A leucine near the N-terminus of the target, a DUF2384 domain-containing protein from Pseudomonadota, marked one end of a largely helical binding site. A nanobody (VHH) directed at this site was varied by one mutation per round, and each variant was compared with the best so far, called the working design. All structures and binding effects were predicted by computation, and none was measured in an experiment.

Target sequence: MDLRWTAFAAICHEEFHRCAFPAELVAACGGHEDIAWATYFHLRGDALAWLSREVPALDGDTPESLLGADQADAVRHCLWSMPC

Starting nanobody: QLQLVESGGGLVQAGGSLRLSCTASGRVHVMGWFRQGPGKEREFVALIWWEKDTTYYADSVKGRFTISRDNAKNTLYLQMNSLKSEDTAVYYCAALELGYNLKNSDLYWGKGTRVTVSS

Backbone model:
């Protein structure tokens, strides 16, 4: 984690108050609140579905499988690289 | 190359206060404080967006720590009140060089200043 990610996550946190399913999304992100905020920021209503989707930028892994394998930084990098 | 110089660390009793300072050698977009306690990973403490003077805190320090800046001195501060033993750490100043694109800003770190909170 560095200042770039943390500053970005803070921006996402401001938007997260609009999320209708905050507890469910945080739980789906393995309790990683910063990942939940960034996932909602980029995916909005598609956030939960994206966590179960095979993602090309993750070499076809799902975000939830990487979070379960203690590879949360790979998911952060993926979210960081998405266009805003 | 942006340089960051921290000061103000030291030994303090629990419940006490310290103020950390960090002076930047150039213009910054975001500055913040991170800390690394004994045997722990480095963790976020607080940040400030320089121009907007907008702040953001880790939950563990909310209400006890205040981040601020003095634009004229190009200096970041961290006022630490109600200190606890778990606040014992090396505190690092961090900065993103001035720019309007967060993703392309260069990240710089200070050498750190040690804070020890005794019972």
């Amino acid at each position: 984690m560095d200042l770039r990610w943390t500053a970005f996550a803070a921006i996402c946190h401001e938007e997260f108050h609009r999320c209708a399913f905050p507890a469910e999304l945080v739980a789906a992100c393995g309790g990683h609140e910063d990942i939940a905020w960034a996932t909602y920021f980029h995916l909005r209503g598609d956030a939960l579905a994206w966590l179960s989707r095979e993602v090309p930028a993750l070499d076809g892994d799902t975000p939830e499988s990487l979070l379960g394998a203690d590879q949360a930084d790979a998911v952060r990098h993926c979210l960081w690289s998405m266009p805003c | 190359q942006l340089q960051l110089v921290e000061s103000g660390g030291g030994l303090v009793q629990a419940g006490g206060s310290l103020r950390l300072s960090c002076t930047a050698s150039g213009r910054v977009h975001v500055m913040g404080w991170f800390r690394q306690g004994p045997g722990k990973e480095r963790e976020f403490v607080a940040l400030i967006w320089w121009e907007k003077d907008t702040t953001y805190y880790a939950d563990s320090v909310k209400g006890r720590f205040t981040i601020s800046r003095d634009n004229a001195k190009n200096t970041l501060y961290l006022q630490m009140n109600s200190l606890k033993s778990e606040d014992t750490a090396v505190y690092y100043c961090a900065a993103l060089e001035l720019g309007y694109n967060l993703k392309n800003s260069d990240l710089y770190w200070g050498k750190g200043t040690r804070v020890t909170v005794s019972s």

Residues are numbered sequentially along each chain, not by an antibody scheme, and those of the target are always labelled as such.

## Round 1: L47R

Binder L47, which lay against target L3, T6 and A7, was changed to arginine. Predicted binding went down sharply, and the variant could not be placed reliably on the target. A long, charged side chain was probably a poor match for this mostly nonpolar patch, and L47 stayed.

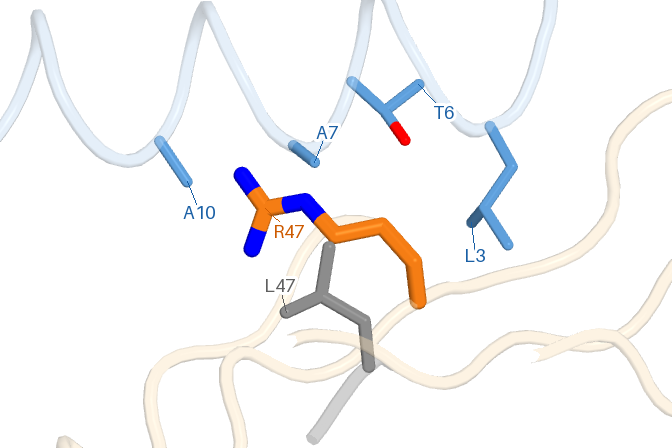
L47R beside target L3, T6, A7 and A10, with the old side chain in gray, the new one in orange and target residues in blue. Here and below, any dashes link polar atoms that lie close in one sampled model; the text follows the consensus of the predictions, so the two can differ.

## Round 2: Y56F

Binder Y56 touched target A10 and H13 and formed a hydrogen bond to the histidine; Y56F removed its hydroxyl. The model suggested that this left affinity about where it was. The phenylalanine lost the hydrogen bond but kept both neighbours and reached target W37, so either the bond was worth little or the new packing made up for it. The working design kept Y56.

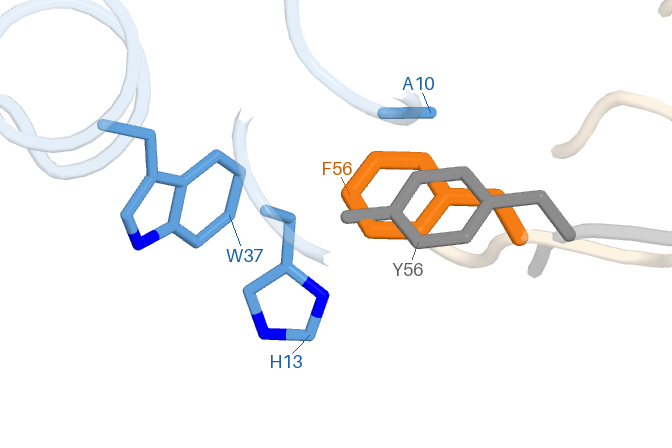
Y56F with target A10, H13 and W37.

## Round 3: W49F

Binder W49, which covered target A7, A10 and I11, was reduced to phenylalanine. This variant was expected to bind more avidly than the working design. The smaller ring touched the same residues, while binder Y56 traded its hydrogen bond to target H13 for bonds to target E14 and the backbone of target A10. A more compact ring may have let this part of the binder settle better against the helix. W49F was carried forward.

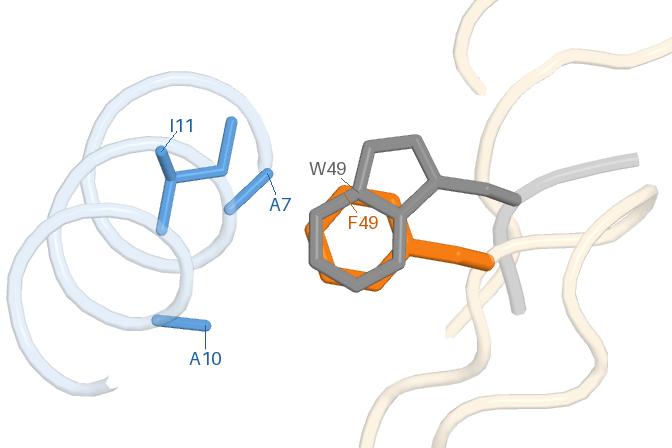
W49F with target A7, A10 and I11.

## Round 4: F49Y

F49Y added a hydroxyl to the ring now resting on target A7, A10 and I11. Following this mutation, computed binding was reduced. The tyrosine formed a hydrogen bond to the backbone of target A7 but lost contact with target A10, and binder Y56 came away from target H13. The new bond apparently did not repay the cost of fitting a polar group into a nonpolar contact, so F49 remained.

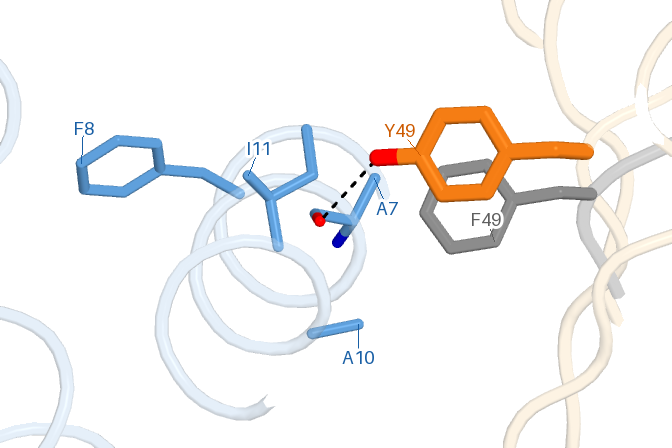
F49Y with target A7, F8, A10 and I11.

## Round 5: V30F

Binder V30, a small side chain against target L3 and A7, was enlarged to phenylalanine. Predicted binding fell steeply. F30 kept only target A7, and binder L47, A94 and L96 all lost touch with target L3. Contacts gained elsewhere, including a salt bridge from binder D106 to target R4, did not compensate. The ring seemed to have pushed the target leucine out of its hydrophobic pocket, and V30 was retained.

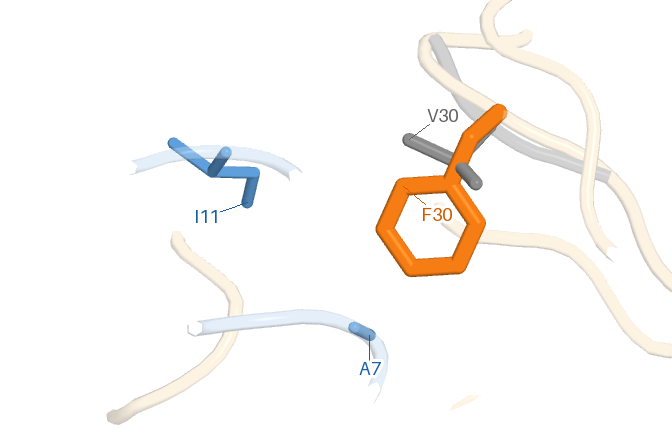
V30F with target A7 and I11, the old binder laid onto the new pose.

## Round 6: L96Y

Tyrosine replaced binder L96, which leaned on target L3 and R4. The model suggested that affinity was much lower than before. Y96 still touched both residues and added hydrogen bonds to their backbones, while binder Y56 lost its contact with target H13. These changes hardly explained so large a drop, although a rigid ring may have fitted less comfortably than leucine. L96 stayed.

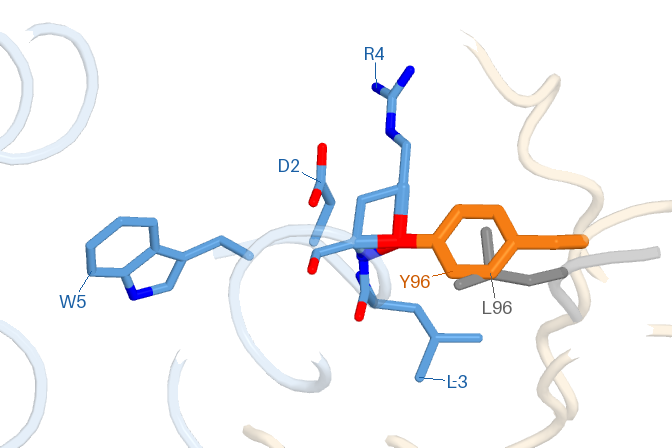
L96Y with target D2, L3, R4 and W5.

## Round 7: L102G

L102G removed a binder side chain that lay across target A7 and F8. The variant was expected to bind less avidly than the working design. Glycine made no lasting contact with the target, so the likely cost was lost hydrophobic packing, perhaps together with a more flexible loop. The mutation was set aside.

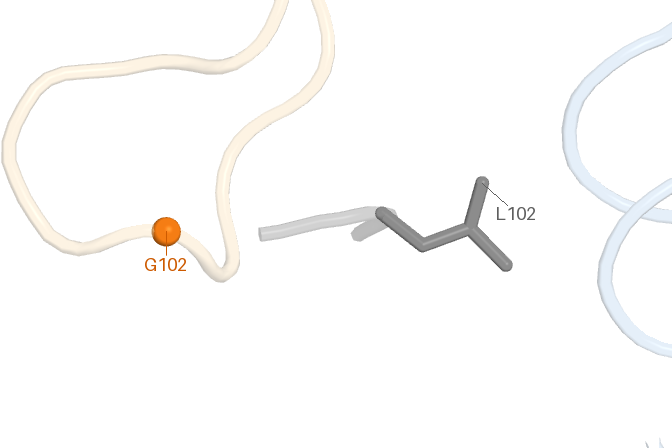
L102G, with the old binder laid onto the new pose and no target residue near enough to draw.

## Round 8: L102I

The same leucine over target A7 and F8 was next exchanged for its isomer, isoleucine. Following L102I, predicted binding was essentially unaltered. I102 touched target R4 and A7, and binder K103 took up the contact with target F8. Taken with the glycine result, this suggested that the position needed hydrophobic bulk but allowed some freedom of shape. The working design kept L102.

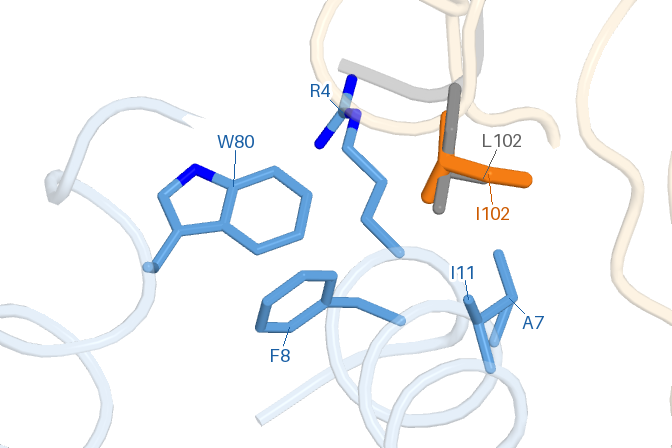
L102I with target R4, A7, F8, I11 and W80.

## Round 9: S105A

Binder S105, which only grazed target R4, was changed to alanine. Computed binding went up. The alanine touched target R4 just as lightly, so the contacts did not explain the gain; removing the hydroxyl may have suited the local loop conformation. S105A joined W49F in the working design.

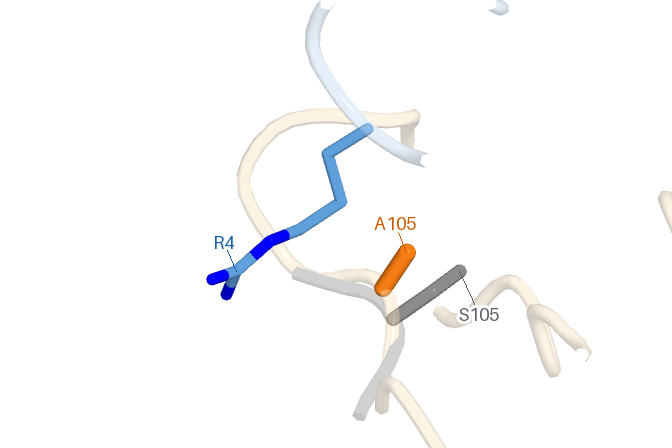
S105A with target R4.

## Round 10: L96G

L96G stripped away the binder side chain that met target L3 and R4. The model suggested that this left affinity far lower, and it gave no dependable arrangement for the complex. Since tyrosine had also fared badly here, the position appeared to need a side chain close to leucine in size and shape. L96 was again retained.

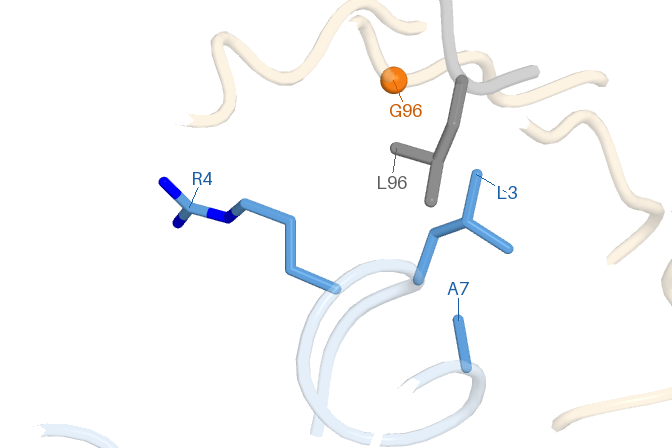
L96G with target L3, R4 and A7.

## Round 11: L107F

Binder L107, then in contact with target D2 and R4, became phenylalanine. The variant was predicted to bind much less avidly than the working design. The ring touched target D2 and L3 but no longer target R4, and binder V30 lost its hold on target L3. As in round 5, added bulk probably disturbed the packing around that leucine. L107 stayed.

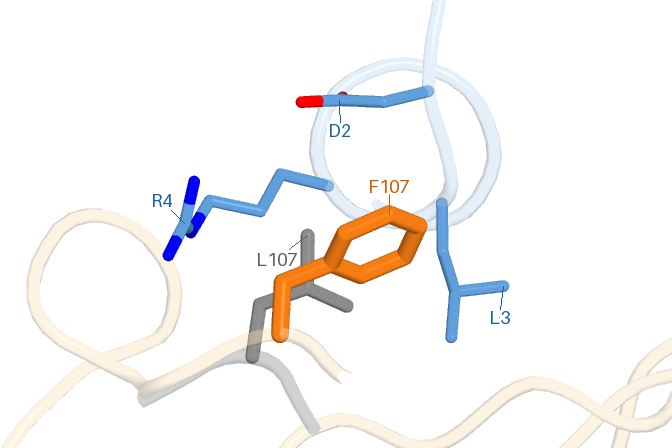
L107F with target D2, L3 and R4.

## Round 12: F49W

With A105 in place, binder F49 over target A7, A10 and I11 was returned to tryptophan. Following F49W, modelled binding was greatly reduced. The tryptophan touched only target A7 and I11, and binder Y56 regained its hydrogen bond to target H13. The direction agreed with round 3 and supported the inference that the smaller ring fitted this face of the helix better. F49 was kept.

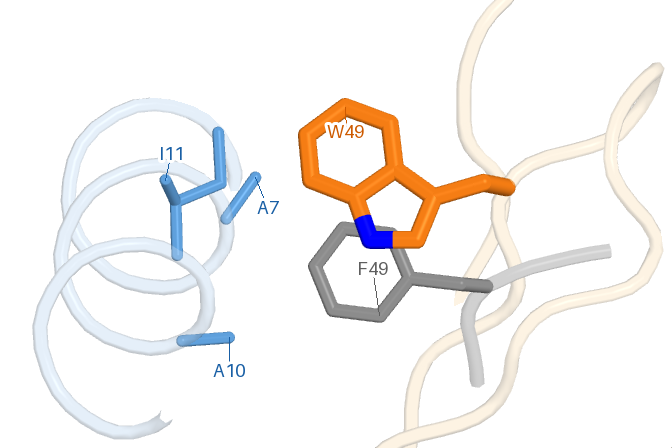
F49W with target A7, A10 and I11.

## Round 13: A94Y

Binder A94, whose methyl group met target L3, was replaced by tyrosine. Predicted binding went down by a wide margin, and no trustworthy bound structure emerged. There was probably too little room beside the target leucine for an aromatic ring, so the working design kept A94.

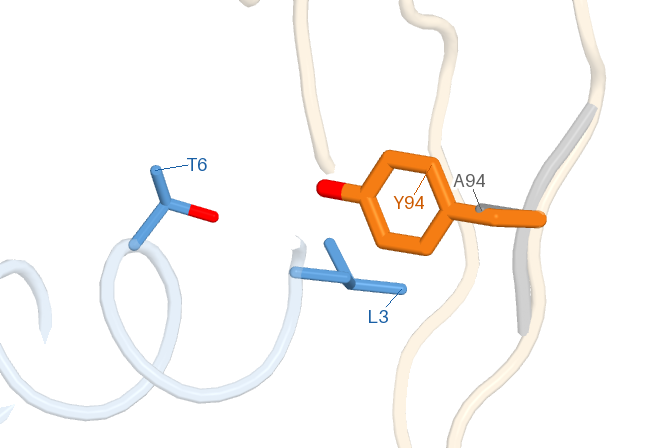
A94Y with target L3 and T6, the variant laid onto the earlier design's pose.

## Round 14: Y56L

Leucine replaced binder Y56, which lay against target A10 and H13 and was hydrogen-bonded to the backbone of the alanine. The model suggested that affinity was higher than before. L56 nestled against target A10 and W37, and binder T54 gained a hydrogen bond to target E14, although binder F49 lost contact with target A10. The shorter side chain may have preserved nonpolar packing while letting its polar neighbour approach the glutamate. Y56L was carried forward.

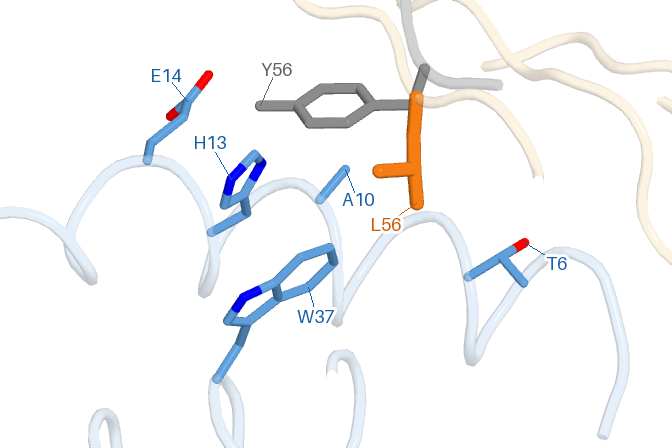
Y56L with target T6, A10, H13, E14 and W37.

## Round 15: L56F

The new L56, against target A10 and W37, was changed to phenylalanine. This variant was expected to bind less avidly than the working design. The ring added a contact with target H13 and binder F49 regained target A10, but the bond between binder T54 and target E14 disappeared. The extra packing seemed to be worth less than the arrangement that leucine allowed, consistent with the near tie between phenylalanine and tyrosine in round 2. L56 remained.

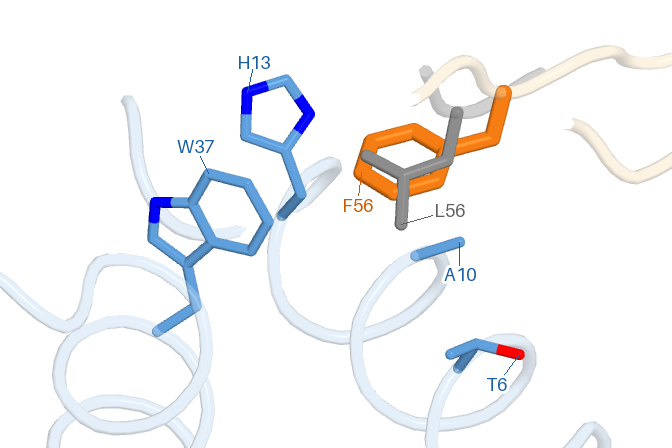
L56F with target T6, A10, H13 and W37.

## Round 16: A95V

Binder A95, at the fringe of contact with target L3, was enlarged to valine. Following A95V, computed binding was reduced. The valine made the same marginal contact, which left the loss unexplained, though its branched side chain may have crowded the nanobody's own structure. A95 stayed.

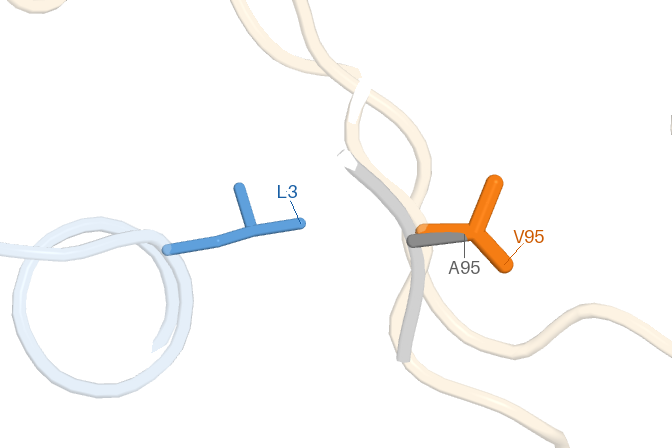
A95V with target L3.

## Round 17: L56W

Tryptophan was placed where binder L56 met target A10 and W37. Predicted binding dropped sharply. W56 kept both neighbours and binder F49 regained target A10, but target E14 lost its salt bridge to binder K52 and its hydrogen bond to binder T54. Binder V30 also parted from target A7. The large ring probably held the surfaces apart, extending the trend seen with phenylalanine, and L56 was retained.

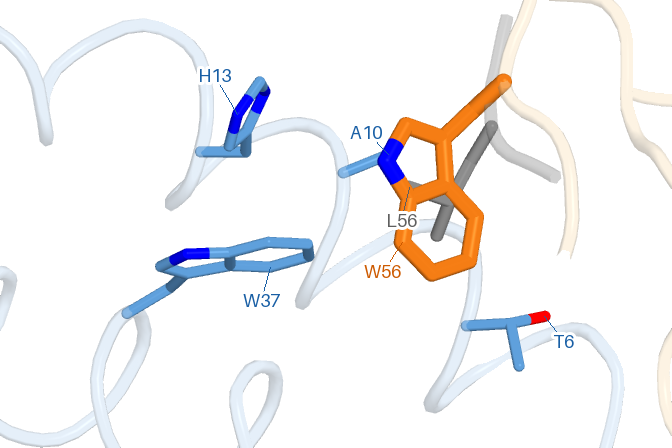
L56W with target T6, A10, H13 and W37.

## Round 18: V30E

Binder V30, next to target L3 and A7, was changed to glutamate. The model suggested that this left affinity far lower than before. Like the phenylalanine tried here, E30 kept target A7 but lost target L3. Both were probably too long for the space, and glutamate also brought a charge into nonpolar surroundings. V30 stayed.

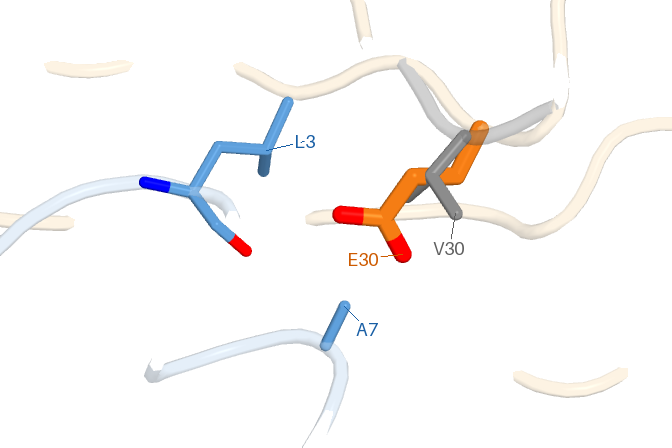
V30E with target L3 and A7.

## What the predictions favored

The best design overall carried W49F/Y56L/S105A and was predicted, with a confidently modelled interface, to bind far better than the starting nanobody.

Its sequence: QLQLVESGGGLVQAGGSLRLSCTASGRVHVMGWFRQGPGKEREFVALIFWEKDTTLYADSVKGRFTISRDNAKNTLYLQMNSLKSEDTAVYYCAALELGYNLKNADLYWGKGTRVTVSS

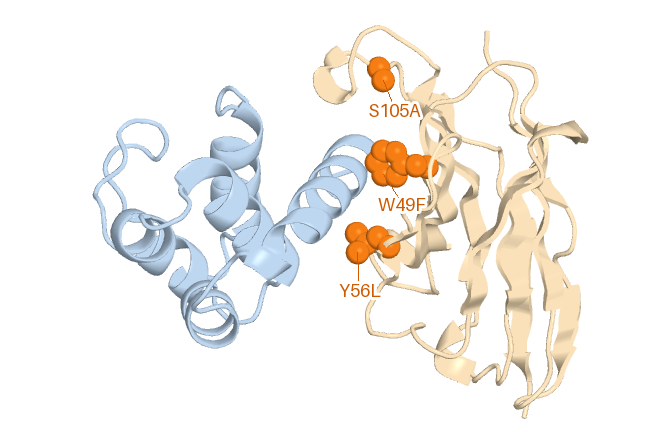
The whole final complex, with the target in pale blue, the binder in pale orange and the side chains of W49F/Y56L/S105A as orange spheres.

Above all, the predictions favored a close-fitting hydrophobic pocket for target L3, lined in the best design by binder V30, F34, L47, L96 and L107. Valine at 30, leucine at 47, 96 and 107, and alanine at nearby 94 and 95 outperformed every replacement tried. Along the target helix, the preferred binder residues were phenylalanine at 49 over target A7 and I11, leucine or isoleucine at 102 near target A7, and leucine at 56 against target A10 and W37. Alanine was favored over serine at binder position 105, for reasons the contacts did not reveal.

Polar contacts bordered this core. Binder K52 and T54 engaged target E14, binder K103 bonded to the backbone of target W80 and M82, and the backbone of binder A105 bonded to target R4. Positions 52, 54 and 103 were never mutated, so their individual worth remained untested.

The predictions argued against placing charges or new aromatic rings around target L3, trimming binder 96 or 102 to glycine, using tyrosine or tryptophan at 49, and putting an aromatic ring at 56. They favored nonpolar side chains sized to the available space, even over larger ones that offered an extra hydrogen bond.